User: The target is a rhodanese domain-containing protein from Cyanophyceae, and the binder is a 64-residue minibinder.

Target sequence: MTATTSLKPSVTNISPQDFHQLSNSPLLIDVRSQFEYVRGHAKGAINLSLPRILMAQNAYLRQLIVPKWFRDLPKDKPIAVICLTAHRSPIAANSLLKMGFTQVLNVTGGMSQWWQLDYPNVTGNKSE

Starting binder: PPIEGMTREELIRYLAAFIRQLRRELRNAEEAGEGTEEERELRLNIRIDIAIAEVLLAMFEQDQ

A model of the two together, with the target as the first chain:
Amino acid sequence: MTATTSLKPSVTNISPQDFHQLSNSPLLIDVRSQFEYVRGHAKGAINLSLPRILMAQNAYLRQLIVPKWFRDLPKDKPIAVICLTAHRSPIAANSLLKMGFTQVLNVTGGMSQWWQLDYPNVTGNKSE
Amino acid sequence: PPIEGMTREELIRYLAAFIRQLRRELRNAEEAGEGTEEERELRLNIRIDIAIAEVLLAMFEQDQ
């Protein structure tokens, strides 16, 4: 009677409020299109669209379609994903787990909730 | 199999809508003219995103 508990990484849901209050925020990845991102995004978020994340699971294309900052991320680095209404981001989060990331958060409510709470917003192709 | 979130059918519809929206935005940007190097790079990245989404859409639609 040997009981072995295997703790496998899984996606953790986090509200925008709880995420905003973290003192050491995870890297926030906005998985919407680049066009959506440029028109407004959470301050600090970097853009990598869901289709790119899905395709990045393909080893042949990874070098071409994802930037070096993503390829160089340590697998134990905490990452949070956000989209518009949290329908896309669970898929992105699962893809990150399949790539070996061990601390993946999904921001529930998405950018819709972020804006409703009047949290910091940035425009343009810059995270800050 | 998908986790909580989008079903495969919903993802297919999302990818199709993603492609349509980006093509519309790309056309609008191209009608405004060439622009800066940064604007050209943005348009190129949008084209790449469309192409990736088209491949994914074709892959998901081939499933039985």

What is the site like?

Expert: It is mostly helical. The target's Phe35, Pro51, Leu54 and Met55 offer nonpolar surface beside polar Gln34 and charged Arg52. The binder covers them with two helices, while its opening loop reaches toward the target's Ile91. All structures and binding changes here are computed, not measured.

User: What is the predicted effect of p.Leu42Phe/p.Leu56Tyr?

Expert: Negative. On the binder's second helix, Phe42 adds target Phe35 and Val38 to its Gln34 contact, while Tyr56 keeps target Leu54 and Met55 but loses Pro51. The rings may fit less well, though neither is tested alone.

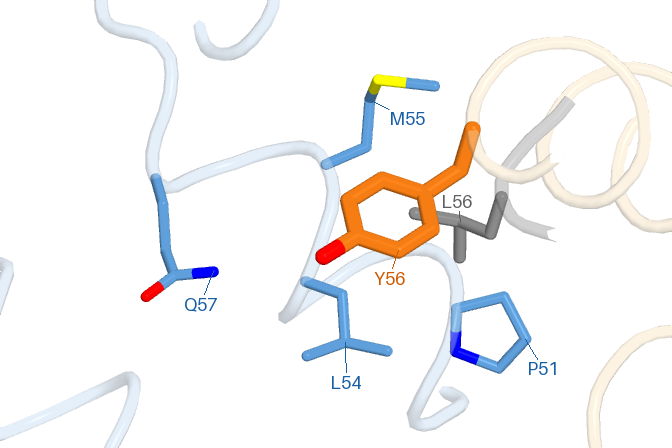
Mutation p.Leu56Tyr near target Pro51, Leu54 and Met55, with the old side chain gray, the new orange and target residues blue. In every panel, a dashed line is a polar contact in that particular model; the description keeps to bonds found in a majority of the models.

User: Does p.Asn45His strengthen predicted binding?

Expert: No, modelled binding gets weaker. Binder Asn45 has a backbone hydrogen bond with target Arg52; histidine instead touches and hydrogen-bonds to target Gln34. Its ring may suit this polar spot less than an amide.

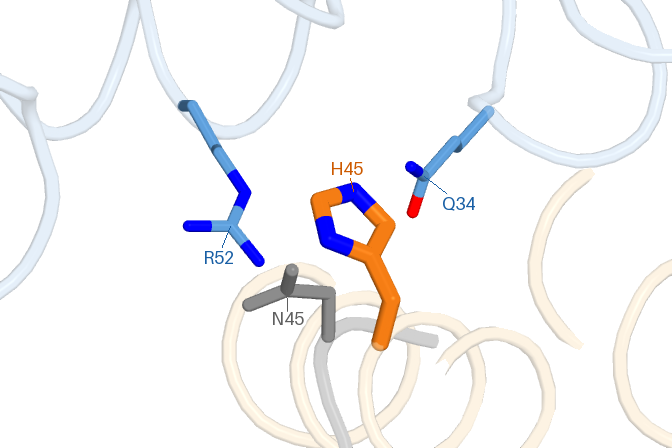
Mutation p.Asn45His near target Gln34 and Arg52.

User: Is p.Asp49Tyr expected to bind more strongly or weakly than the best design so far?

Expert: Far more weakly, by prediction. Binder Asp49 forms a salt bridge with target Arg52, and the variant has no reliable placement. Replacing that negative charge with a bulky neutral ring probably removes an anchor.

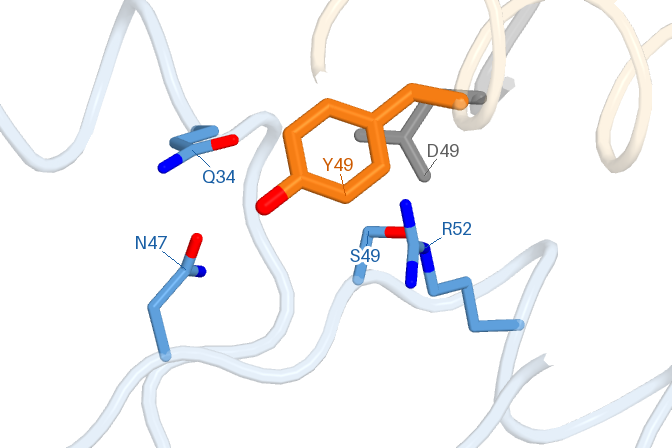
Mutation p.Asp49Tyr, laid onto the earlier pose, near target Ser49 and Arg52.

User: Summarise the consequence of p.Glu25Ile/p.Ile48Lys.

Expert: Reduced predicted binding. On the binder's first helix, position 25 still rests against target Phe35; on the second, position 48 still only grazes target Arg52. Lysine might repel that arginine, but the mutations aren't separated.

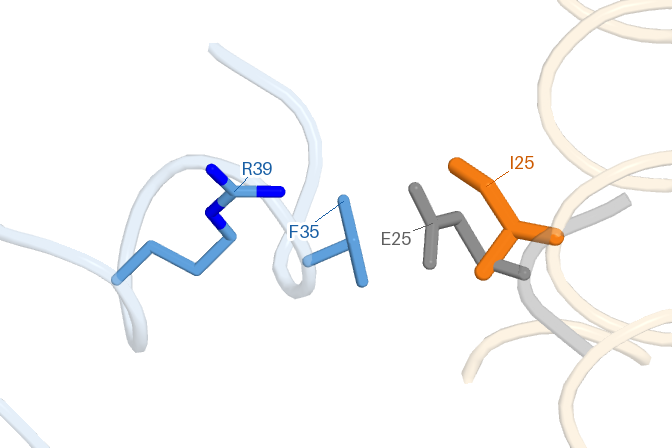
Mutation p.Glu25Ile near target Phe35 and Arg39.

User: How would binding shift with p.Asp49Glu/p.Ile52Met?

Expert: It is predicted to weaken. Binder Glu49 keeps the salt bridge and adds a hydrogen bond to target Ser49. Binder Ile52 touches target Pro51, Arg52, Met55 and Ile65, and methionine loses Pro51. Charge and nonpolar character survive, so shape probably matters too.

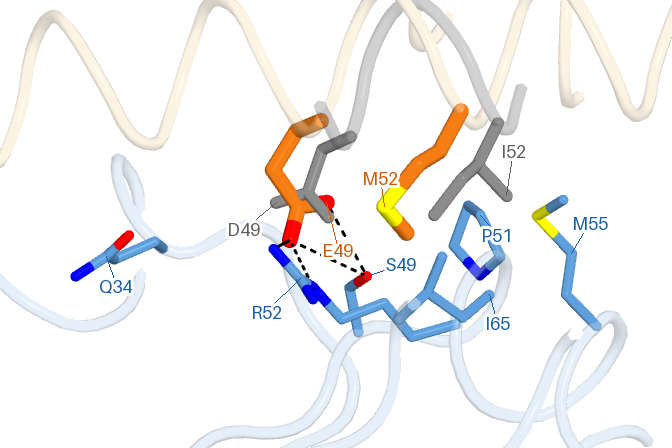
Mutations p.Asp49Glu/p.Ile52Met near target Ser49, Pro51, Arg52 and Met55.

User: What is the effect of p.Gln21Tyr?

Expert: Neutral, as modelled. Binder Gln21 has no lasting contact, whereas tyrosine leans on target Glu36. Elsewhere, binder Leu42 gains packing and binder Tyr14 loses its hydrogen bond to target Arg88. Added contacts need not mean a better design.

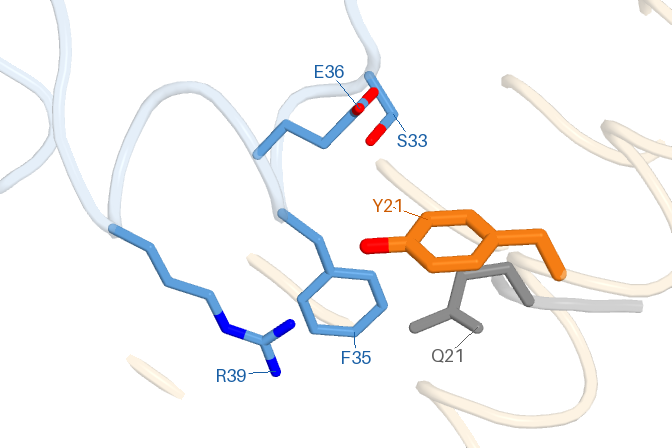
Mutation p.Gln21Tyr near target Phe35 and Glu36.

User: Does p.Ile3Leu strengthen modelled binding?

Expert: No, predicted binding stays about the same. This binder loop residue moves from target Asn94 to target Val11, suggesting a loosely held loop.

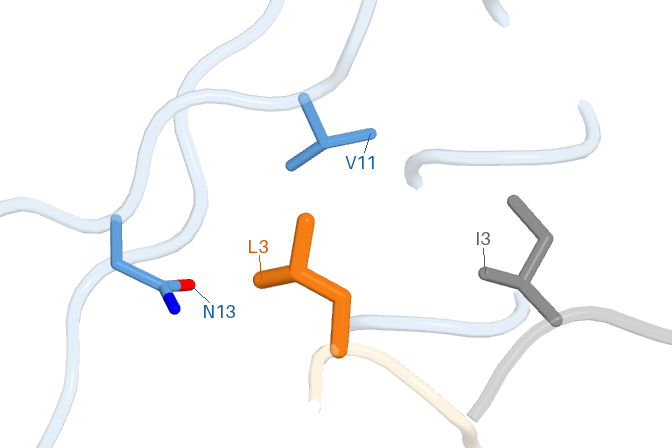
Mutation p.Ile3Leu near target Val11 and Asn13, with the old binder laid onto the new pose.

User: Is p.Ile3Thr/p.Ile52Glu a stronger or weaker predicted binder?

Expert: Much weaker in the prediction, with no dependable pose. Binder Ile3 originally touches target Asn94, and binder Ile52 sits in the patch around target Pro51 and Met55. Burying a charge there is plausibly costly, though threonine may contribute.

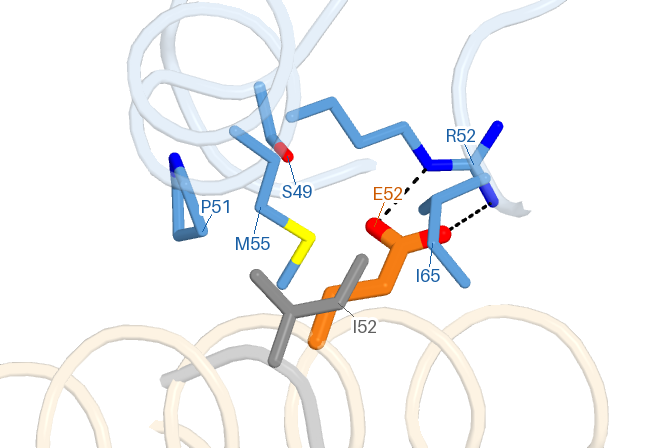
Mutation p.Ile52Glu near target Pro51, Arg52, Met55 and Ile65.

User: Sum up what p.Ile3Ser/p.Asp49Tyr does.

Expert: Greatly reduced predicted binding. The binder's placement is uncertain, so new contacts can't be read. Tyr49 alone already causes a large drop, so removing the partner of target Arg52 could suffice, whatever serine does in the loop.

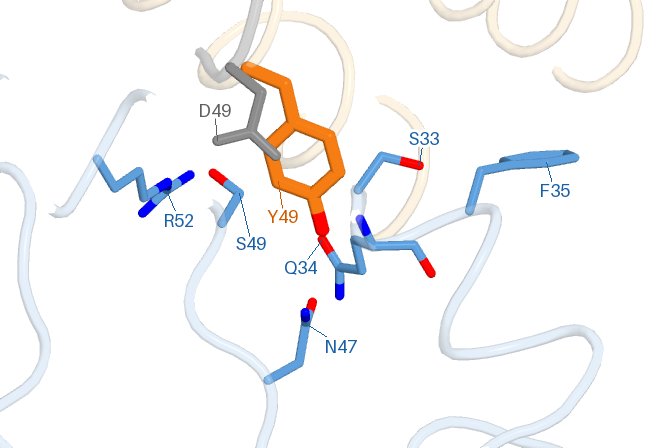
Mutation p.Asp49Tyr, laid onto the earlier pose, near target Gln34, Ser49 and Arg52.

User: How would binding shift if the binder took on p.Glu25Gln?

Expert: It is expected to weaken. Glutamine lies against target Phe35 just as glutamate does, although the binder shifts position. The contacts don't explain the decline.

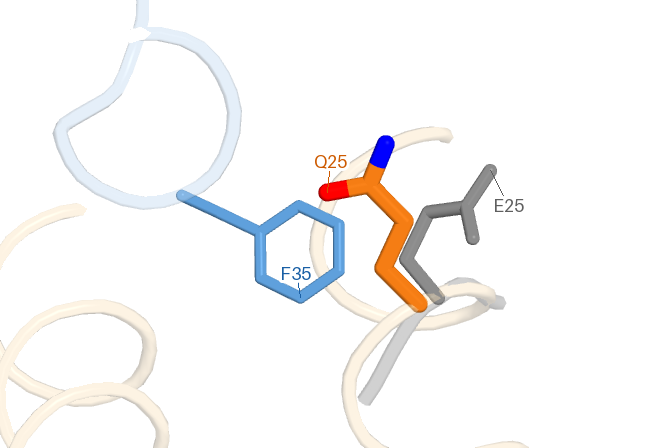
Mutation p.Glu25Gln near target Phe35, with the old binder laid onto the new pose.

User: What is the effect of p.Glu4Ile/p.Asn45Gln?

Expert: Neutral, by prediction. Binder position 4 only brushes target Pro90 either way. Binder Gln45 touches target Gln34 and hydrogen-bonds to target Arg52, so the longer amide seems an adequate substitute.

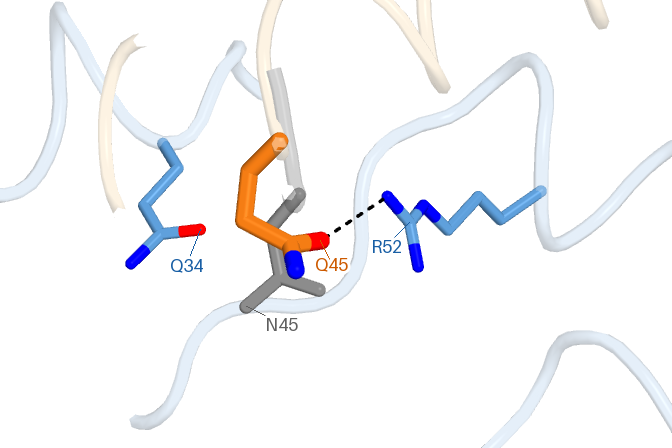
Mutation p.Asn45Gln near target Gln34 and Arg52.

User: Is p.Glu25Val predicted to strengthen binding?

Expert: No, computed binding hardly changes. Valine keeps the contact with target Phe35, so a charge here appears optional. Binder Asn45 loses its backbone hydrogen bond with target Arg52, suggesting that bond is dispensable too.

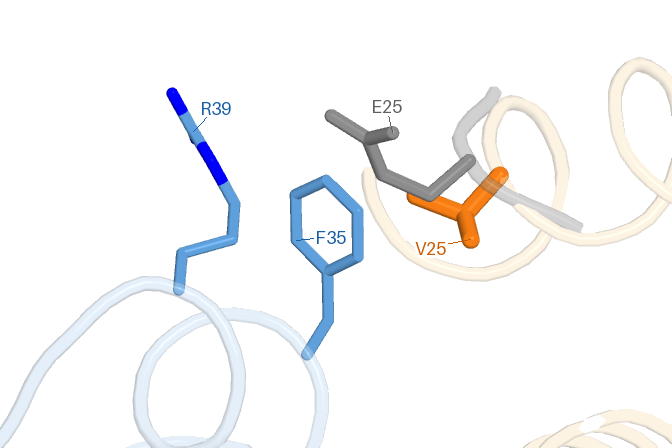
Mutation p.Glu25Val near target Phe35 and Arg39.

User: Does p.Phe18Lys/p.Asn45Glu model as stronger or weaker than the best design so far?

Expert: It models as far weaker, without a trustworthy arrangement. Binder Phe18 originally covers target Ser33 and Pro51, and binder Asn45 meets target Arg52. Both become charged; lysine against nonpolar proline is a plausible problem, but either mutation could be responsible.

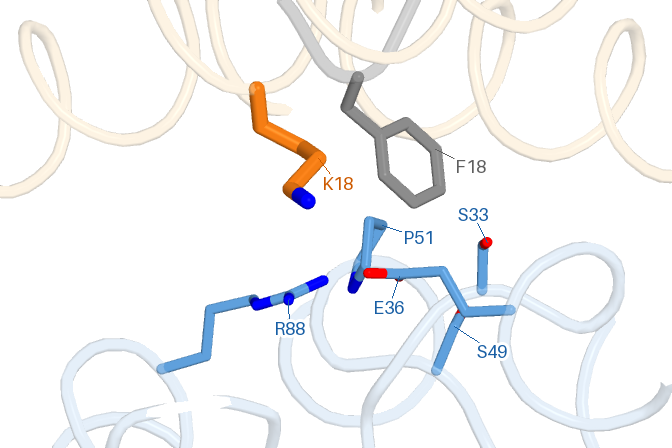
Mutation p.Phe18Lys near target Ser33, Pro51 and Arg88.

User: Summarise the consequence of p.Gly5Ser/p.Ile48Glu.

Expert: Sharply reduced predicted binding. Binder Gly5 merely skims target His87 and Pro90, and binder Ile48 hardly meets target Arg52, yet the variant can't be placed reliably. Those contacts don't explain it; perhaps the loop needs glycine's flexibility.

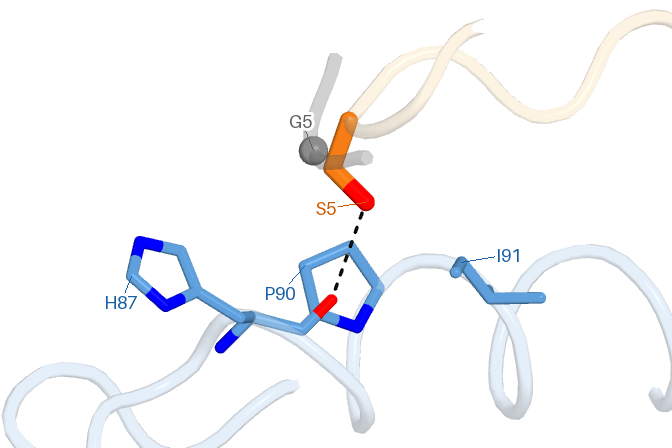
Mutation p.Gly5Ser near target His87, Pro90 and Ile91.

User: How would binding respond to p.Glu25Trp/p.Asp49Gln?

Expert: It is predicted to weaken greatly, and no clear pose emerges. Neutral glutamine can't preserve the salt bridge to target Arg52, a likely cost, though tryptophan's bulk beside target Phe35 may also matter. The starting binder remains the best design so far.

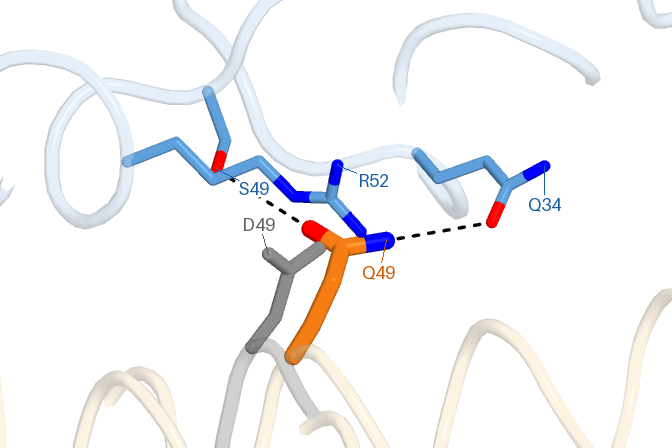
Mutation p.Asp49Gln near target Gln34, Ser49 and Arg52.

User: What is the effect of p.Asn28Val?

Expert: Positive, and the predicted gain is large. Binder Asn28, on the first helix, has no stable contact, whereas valine packs against target Phe35, plausibly giving that ring better nonpolar cover.

The binder also shifts: its Leu11 and Tyr14 reach target Ile91, and its Gln21 hydrogen-bonds to target Glu36. Its Tyr14 leaves target Arg88, and its Asn45 loses the backbone bond with target Arg52. This rearrangement may share in the gain. Val28 is carried forward.

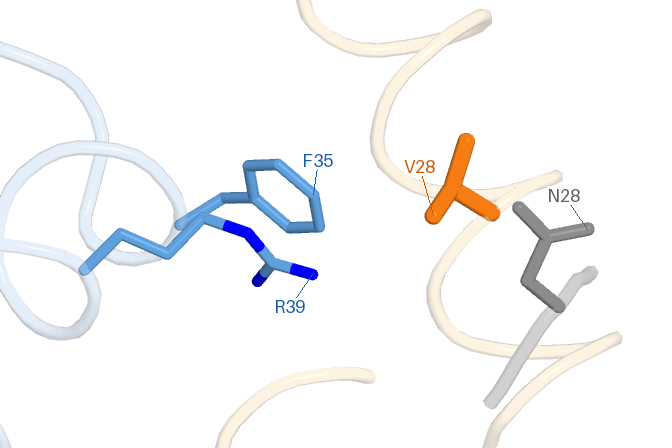
Mutation p.Asn28Val near target Phe35 and Arg39.

User: Does adding p.Tyr14Phe strengthen predicted binding?

Expert: No, modelled binding stays about level. Either ring rests on target Ile91, so the hydroxyl seems to add little. The binder keeps Tyr14.

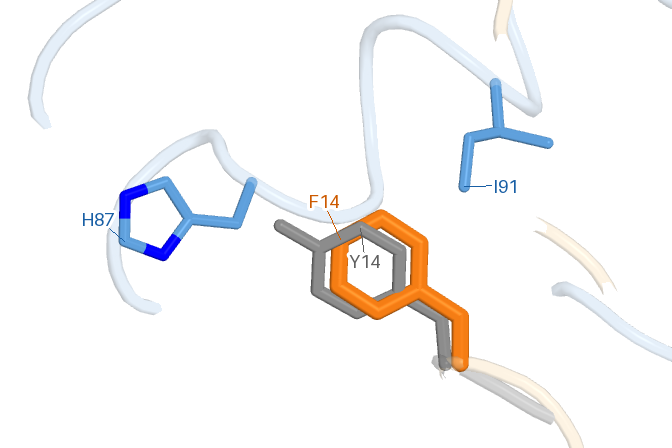
Mutation p.Tyr14Phe near target His87 and Ile91.

User: Is p.Leu11Asn/p.Phe18Met predicted to be stronger or weaker than the best design so far?

Expert: Stronger, as computed. Binder position 11 gives up target Ile91, while Met18 keeps target Pro51 and trades Ser33 for Leu50. In the binder's loop, Pro2 gains a backbone hydrogen bond with target Gln57, and Ile3 settles against target Leu54 and Ile91. Binder Met6, Gln21 and Ala53 lose contacts with target Ile91, Glu36 and Pro51, respectively.

Flexible methionine may fit the nonpolar patch better, and removing leucine may make room for the loop, but neither can be credited alone. Both are kept.

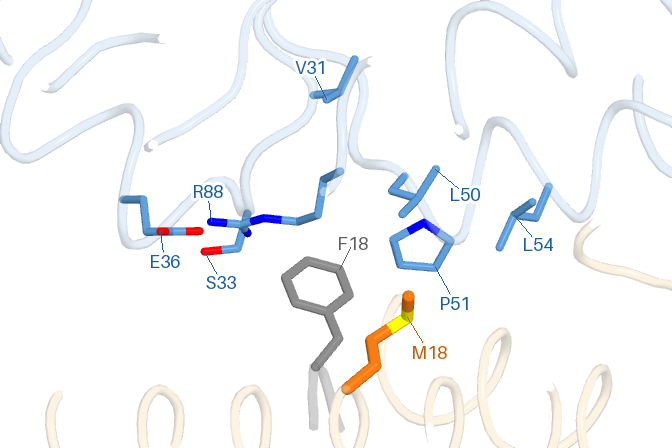
Mutation p.Phe18Met near target Ser33, Leu50 and Pro51.

User: Which design is best overall?

Expert: The one carrying p.Leu11Asn/p.Phe18Met/p.Asn28Val. It is predicted to bind far better than the start, with a confidently modelled interface.

Final sequence: PPIEGMTREENIRYLAAMIRQLRRELRVAEEAGEGTEEERELRLNIRIDIAIAEVLLAMFEQDQ

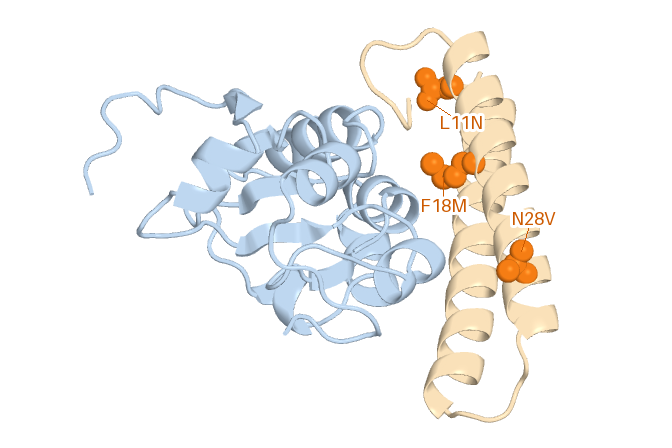
The final complex, with the target pale blue, the binder pale orange and side chains differing from the start as orange spheres.

User: What does this target want from a binder?

Expert: The predictions favor an acidic anchor between two nonpolar patches. Binder Asp49 pairs with target Arg52, supported by an amide at binder position 45, which finally hydrogen-bonds to target Gln34 and Arg52.

On one side, they favor nonpolar cover for target Phe35 from binder Val28, the clearest single gain, alongside Ala29, Leu42 and Ile46. On the other, binder Met18, Ile52, Val55 and Leu56 cover the target's Leu50, Pro51, Leu54 and Met55, while binder Ile3 and an aromatic residue at 14 meet target Ile91.

They disfavor replacing binder Asp49 with a neutral residue, as well as histidine at 45 and glutamine at 25. Charges at binder positions 18, 45, 48 and 52, rings at 42 and 56, and replacing Gly5 also look risky, although that evidence comes only from paired mutations.